Sequence variants of a minibinder against a Pseudomonas XRE-family regulator

The starting design was an 81-residue helical minibinder, modelled against a Pseudomonas transcriptional regulator that contains an XRE-family helix-turn-helix domain.

Target sequence: MHIMTKRLNPQTAQWLGNRIREERISRGFTLVELGSECGVHHSQLSRIEQGKSALVSKKIENICTFLQIVPYKQNNETSEPLLSRVERLIVSSQISARAIESLVTVLEELTYG

Starting design: NPDDAGLTPEEKDLKRRHSRADMRRILRIFASGDAAFREGIAQYREAGETALAEELADLYAVALQVMVKNGGFFERELAKQ

Here is the predicted structure of the unmutated complex.
């Protein structure tokens, strides 16, 4: 499922904005430079990165296409178990393992604490 | 101005089970986890490990949903006092 809905919920908008910002900075683009590449004014791009623009638009799709971001991972019937995907990440780097551990810790606190 | 009137049963239970100190500790774990996810994704991308970066980013999307929903709740509760 792509971001073709009329309006994103706030959590999704925040997630997407964070991904866009991270990828932009990783590639060394300023807001003005990325805006020029995607046909989006830098002030609107700033609002998108902050999660303040909830409307799904062609502009957001263009940004994600340029940055190679999948804005909503569509369940495409992959058979790979979640546990196998998590294990691969944990053994690949200590930072990934710590990231995943922090998520599990919080979920346990929210569920059982 | 109903401090509790708009809370779901889940939120009321979380509020009852967690002290203010617990809420602050969980928020710090969220912040530490957020930093680790972002650093891990950046490291994979710098190393050209695009597939691993995307896998970790997928999990980060889940973590963000949890952090925004529950972290936002805890931040609002801490602000009441």
């Amino acid at each position: 499922m792509h971001i073709m809905t009329k309006r994103l919920n706030p959590q999704t908008a925040q997630w997407l904005g964070n991904r866009i910002r991270e990828e932009r900075i990783s590639r060394g683009f300023t807001l003005v430079e990325l805006g020029s590449e995607c046909g989006v004014h830098h002030s609107q791009l700033s609002r998108i990165e902050q999660g303040k623009s909830a409307l799904v638009s062609k502009k957001i799709e263009n940004i994600c296409t340029f940055l190679q971001i999948v804005p909503y991972k569509q369940n495409n019937e992959t058979s790979e178990p979640l546990l196998s995907r998590v294990e691969r990440l944990i053994v690949s780097s200590q930072i990934s393992a710590r990231a995943i551990e922090s998520l599990v810790t919080v979920l346990e606190e929210l569920t059982y604490g | 101005n109903p401090d509790d009137a708009g809370l779901t049963p889940e939120e009321k239970d979380l509020k009852r089970r967690h002290s203010r100190a617990d809420m602050r500790r969980i928020l710090r774990i969220f912040a530490s986890g957020d930093a680790a996810f972002r650093e891990g994704i950046a490291q994979y991308r710098e190393a050209g490990e695009t597939a691993l970066a995307e896998e970790l980013a997928d999990l980060y999307a889940v973590a963000l949903q949890v952090m925004v929903k529950n972290g936002g709740f805890f931040e609002r509760e801490l602000a009441k006092q």

The binder laid its second and third helices along the C-terminal helical region of the target. Binder residues I26, I29, F30, F37, L56, L59, A63, V66 and F74 covered a largely nonpolar surface that included target L89, A99, I100, L103, V106, L107 and L110. Binder Y44 hydrogen-bonded to target S93 and S96. Salt bridges closed either end, from binder R25 to target E109 and from binder E55 and D58 to target R85.

All structures and outcomes were computed rather than measured, each effect coming from a comparison of predicted interfaces. Mutations were made in the binder, and each design was judged against its parent, the best design up to that point.

(1) With L14→V in place, predicted binding stayed about level. L14, in the first helix, had rested against target L110, whereas the shorter valine made no consistent contact with the target. That contact therefore appeared to contribute little, and the parent was retained.

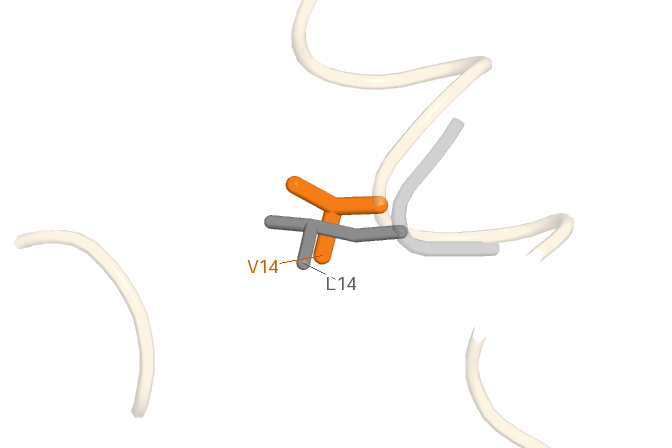
L14→V, with the old side chain gray and the new one orange; target residues, blue elsewhere, lie too far away to be drawn. Dashes in these pictures mark polar contacts in a single prediction; only those that persist from model to model count as bonds in the text.

(2) L56→P gave a worse predicted binder and was set aside. In the third helix, L56 had lain against target L89 and S96, but the proline variant could not be placed reliably on the target. Proline lacks a backbone amide hydrogen and may have distorted the helix as well as removing the leucine's packing.

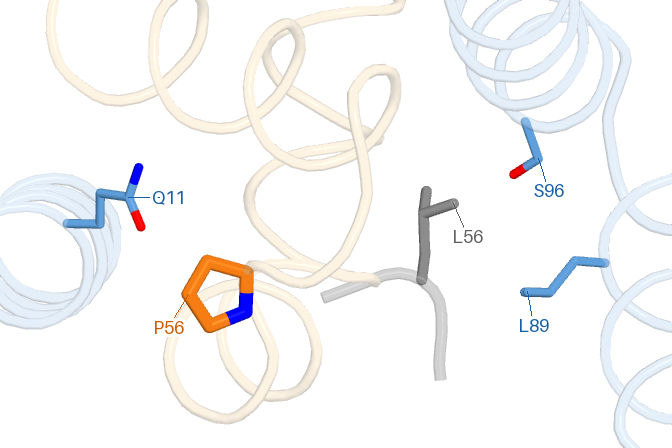
L56→P, superimposed on the parent's pose, with target Q11, L89 and S96.

(3) For E55→D, the model indicated greatly improved binding. E55, in the third helix, had formed salt bridges with target R85 and R88 but also sat near the like charge of target E80. Aspartate, one methylene shorter, kept the R85 bridge and a contact with target L89 without approaching E80, and binder L52 now reached L89 too. Reduced repulsion plausibly outweighed the lost R88 bridge. This design became the parent.

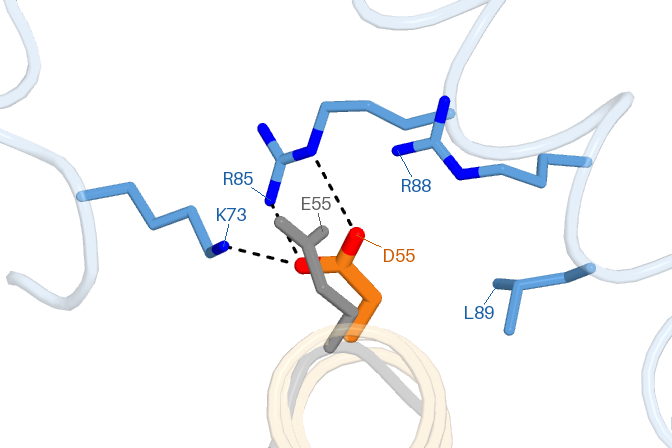
E55→D, with target K73, R85, R88 and L89.

(4) Introducing L56→S was predicted to lower binding. The leucine's contact with target S96 disappeared, and serine only grazed target L89. Although binder F37 gained a contact with target I100, a small polar side chain probably left the site underfilled. Leucine was kept.

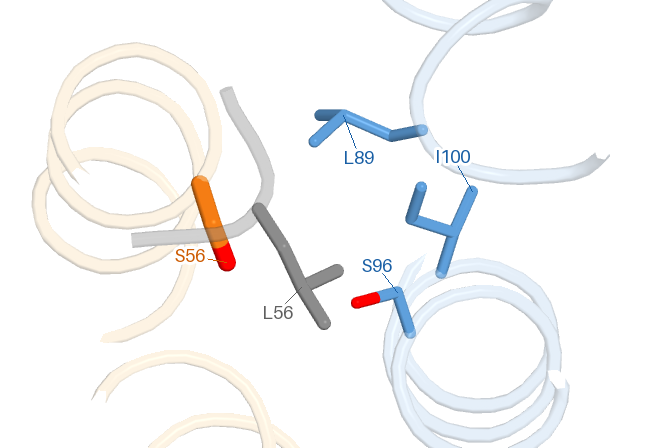
L56→S, with target L89, S96 and I100.

(5) Carrying F74→Y, the binder formed a modelled interaction that roughly matched the parent's. Either ring at this third-helix position lay against target L110, and the added hydroxyl found no hydrogen-bonding partner on the target. Binder I26 lost its contact with target V106 at no evident cost. The mutation was not adopted.

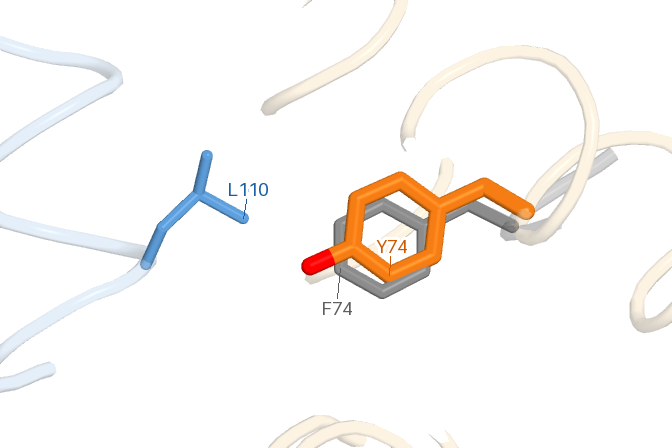
F74→Y, beside target L110.

(6) For N70→L, predicted affinity moved sharply down, and the parent stood. Leucine, like asparagine, met target L110 from the third helix, which on chemistry alone would seem a suitable pairing. Elsewhere, however, binder L14 and Y44 lost contact with target L110 and S93, respectively, and binder H18 lost its hydrogen bond to the backbone of target E109. The leucine may have shifted how the binder sat.

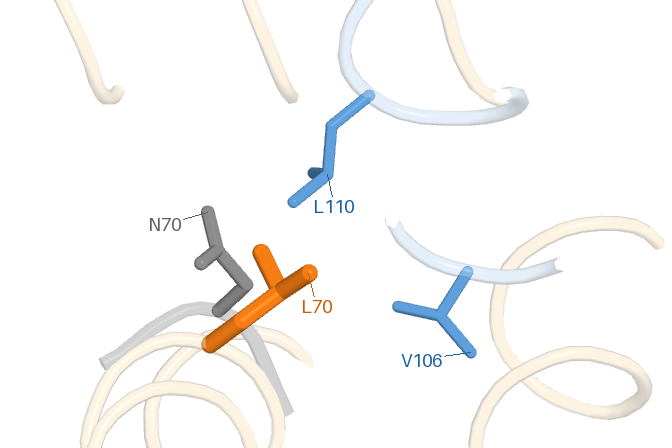
N70→L, with target V106 and L110.

(7) With A36→D in place, predicted binding rose. The alanine, in the second helix, had contacted only target A99. Aspartate preserved that contact while also lying against target R98 and forming a salt bridge with it. This added charge pair was the likely source of the gain, and the mutation was carried forward alongside E55→D.

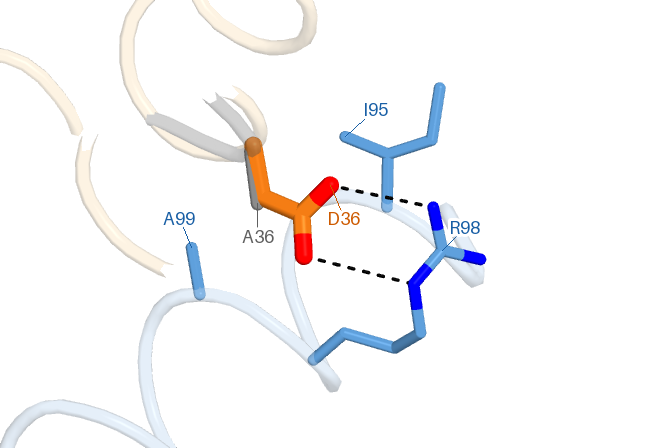
A36→D, with target I95, R98 and A99.

(8) Y44→N produced a far worse predicted binder and was rejected. From the second helix, tyrosine had spanned target S92, S93 and S96 and hydrogen-bonded to S96. Asparagine scarcely reached S92 and S96, and binder D55 lost contact with target L89. Polarity without the ring's length and surface seemed insufficient for this serine-rich patch.

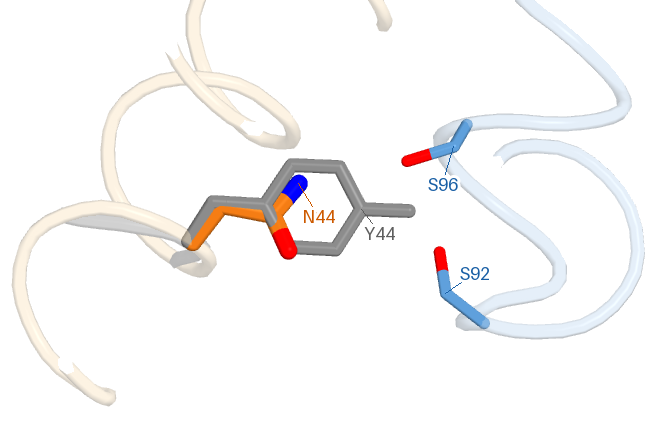
Y44→N, with target S92 and S96.

(9) The prediction for D55→L was severely impaired binding. In the parent, D55 contacted target R85 and L89 and formed salt bridges with both R85 and R88. With leucine, no dependable binding arrangement emerged, so its contacts could not be interpreted. Removing the acid beside two arginines was a likely cause, and aspartate was retained.

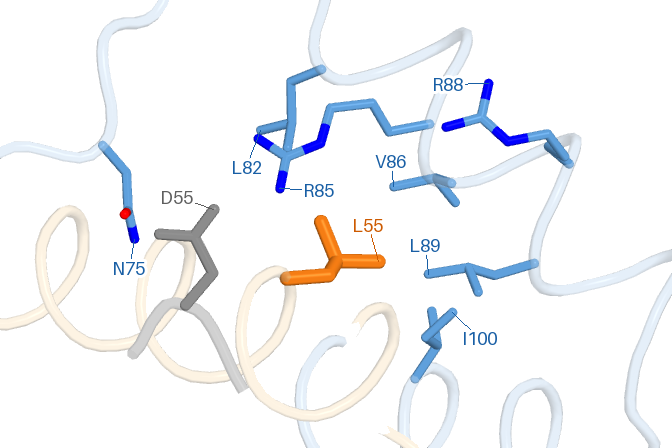
D55→L, with nearby target residues including R85, V86, R88 and L89.

(10) Introducing F30→Y left computed binding essentially intact. F30, in the second helix, had packed against target V106, which the tyrosine only brushed. Binder I29 gained a contact with target T105, perhaps offsetting that loss. The parent was unchanged.

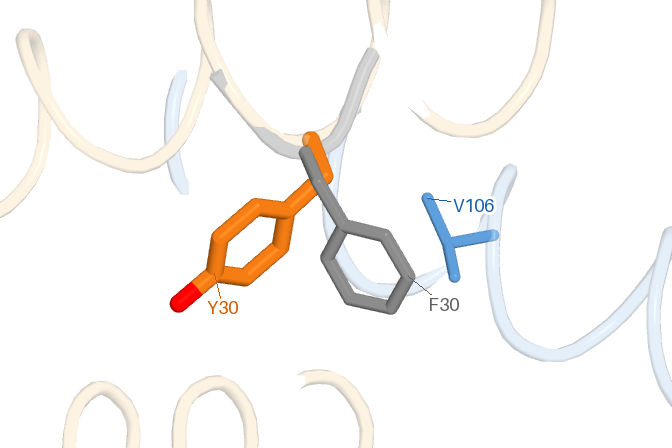
F30→Y, beside target V106.

(11) Carrying E54→A/V68→E, the binder was predicted to interact more strongly than the parent. Both positions lay in the third helix, and neither had made a persistent target contact. A54 still made none, while E68 came just within reach of target R21. A glutamate near that arginine might be electrostatically favorable, but the contacts did not clearly explain the gain, and neither mutation was tested alone. Both were carried forward.

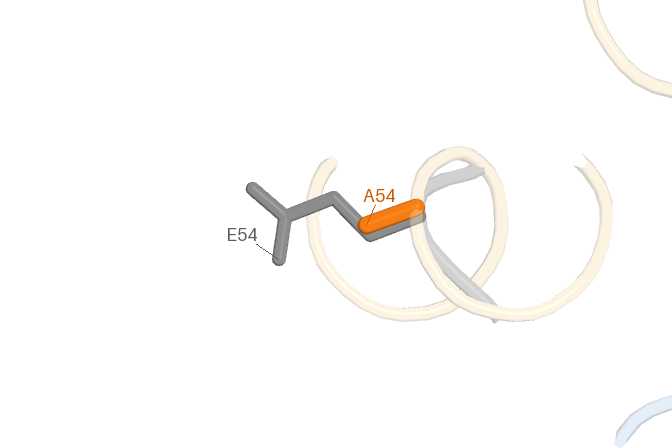
E54→A, with no target residue near enough to be drawn.

(12) For D55→Q, the affinity prediction fell steeply. Glutamine kept the contact with target L89 and hydrogen-bonded to target R88, but the salt bridges to target R85 from both this position and binder D58 were lost. New hydrogen bonds from binder Y44 to target S92 and the L89 backbone did not compensate. As with leucine, the result suggested a need for negative charge here, and D55 stayed.

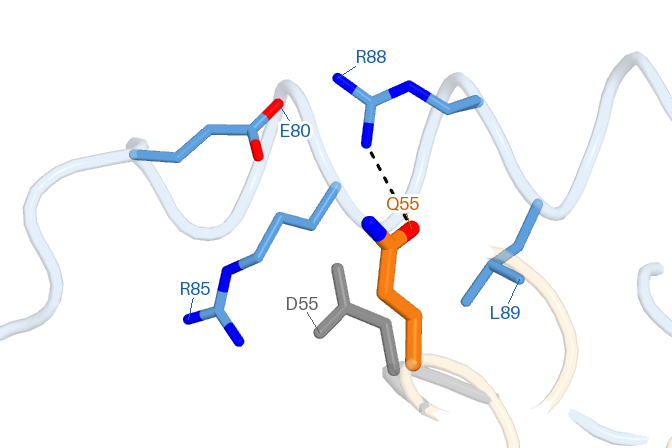
D55→Q, with target E80, R85, R88 and L89.

(13) With Y44→M in place, modelled binding fell. Methionine retained the tyrosine's contact with target L89 but lost those with target S92 and S96, including the S96 hydrogen bond. Binder D55 also ceased to pack against target R85. A flexible nonpolar chain apparently replaced only part of what the ring and hydroxyl supplied, and tyrosine was kept.

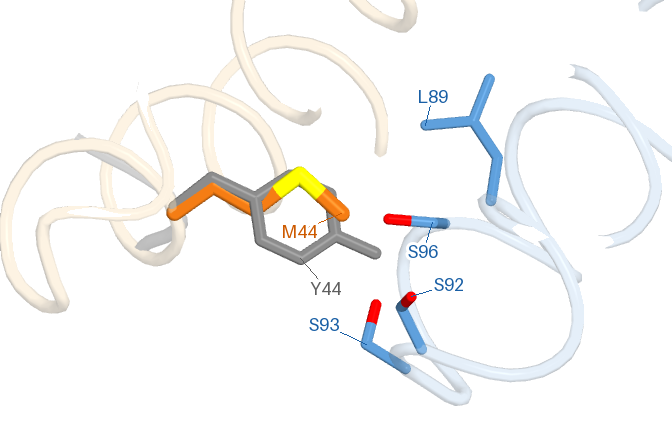
Y44→M, with target L89, S92, S93 and S96.

(14) L56→Y yielded a much poorer predicted binder and was discarded. Tyrosine maintained the contacts with target L89 and S96 and extended to target A99. Nearby, binder Y44 exchanged packing against target S92 for a hydrogen bond, and binder D55 no longer packed against target R85. The larger ring may have crowded its neighbors, although the contacts alone did not account for so large a decline.

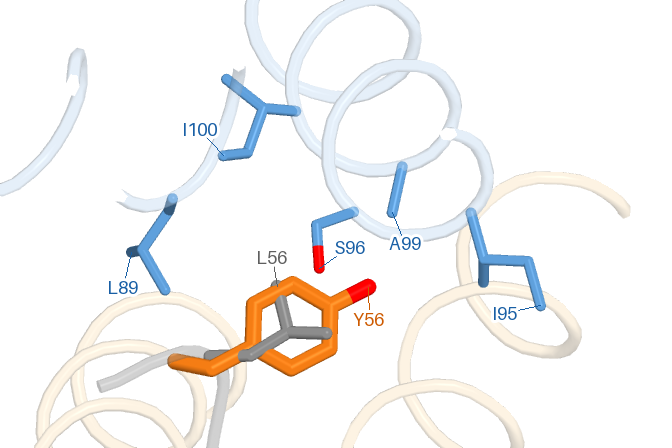
L56→Y, with target L89, I95, S96, A99 and I100.

(15) For L52→V/L56→A, the model returned greatly impaired binding. In the third helix, L52 had covered target R88 and L89, and L56 had covered target L89 and S96. Valine merely skimmed R88 and L89, and alanine only L89. Thinner packing around L89 probably explained the decline, though it could not be apportioned between the mutations. Neither was adopted.

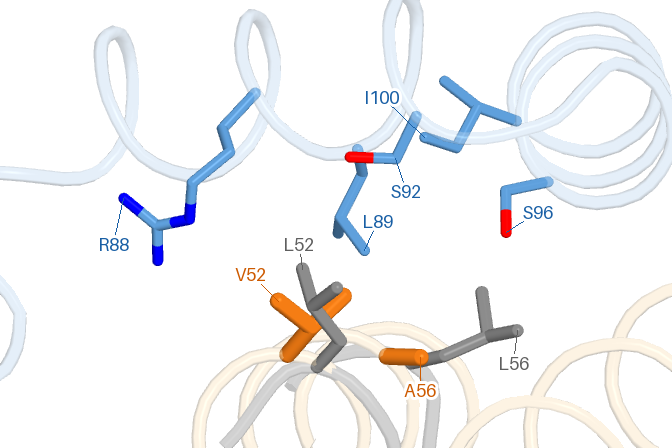
L52→V/L56→A, with target R88, L89, S92, S96 and I100.

(16) Introducing Q43→F/L52→K lowered predicted binding, and the parent was retained. Position 43, in the second helix, remained peripheral, trading a marginal contact with target I95 for one with target S93. K52 kept the leucine's contacts with target R88 and L89 and added a hydrogen bond to target S92. A positive charge beside R88 may have been unfavorable, but its effect could not be separated from that of the phenylalanine.

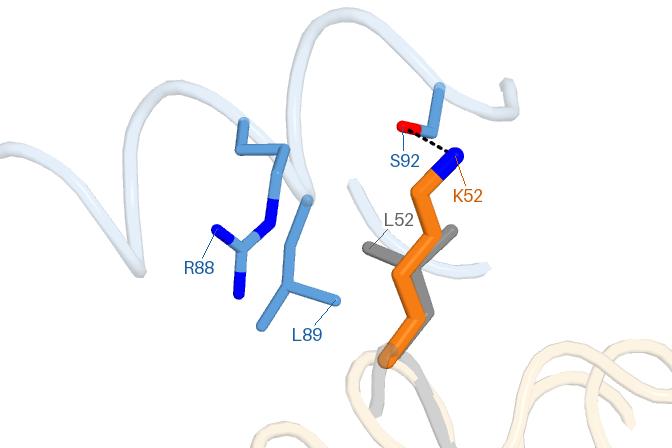
L52→K, with target R88, L89 and S92.

The best design overall was design 11, which carried A36→D/E54→A/E55→D/V68→E and ranked far above the starting design in predicted binding.

Final design: NPDDAGLTPEEKDLKRRHSRADMRRILRIFASGDADFREGIAQYREAGETALAADLADLYAVALQVMEKNGGFFERELAKQ

Its interface was modelled with confidence and also took in a helix near the target's N-terminus. There, binder R45 and D58 formed salt bridges with target E23 and R19, respectively, binder Q65 hydrogen-bonded to target N18, and binder Y60, A61 and L64 lay against target E22.

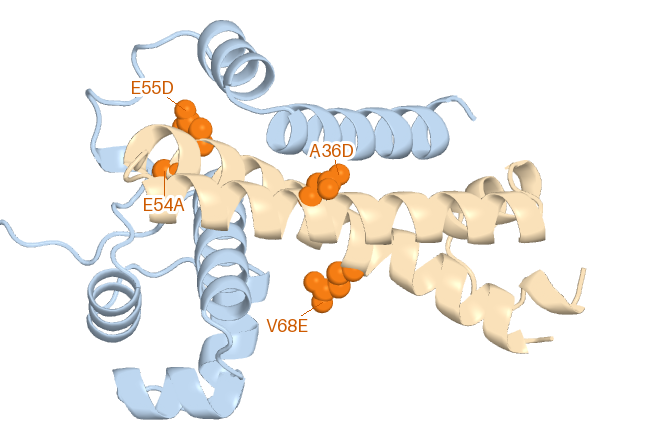
The final complex, with the target pale blue, the binder pale orange and the side chains that differ from the start as orange spheres.

Taken together, the predictions favored a binder that covered the target's nonpolar surface from L89 to L110 and met the adjacent arginines with short acids. Aspartate was preferred at binder position 55, facing target R85 and R88, over glutamate, glutamine and leucine, and at position 36, facing target R98, over alanine. Position 44 did best with tyrosine, which offered both packing and a hydrogen bond to target S96, and position 56 with leucine, a medium-sized nonpolar side chain. Support for binder L52, A54 and E68 came only from paired mutations, while positions 14, 30 and 74 tolerated conservative changes without benefit. The predictions argued against neutralizing position 55, removing the ring at 44, placing proline, a small residue or a bulky ring at 56, and exchanging asparagine for leucine at 70.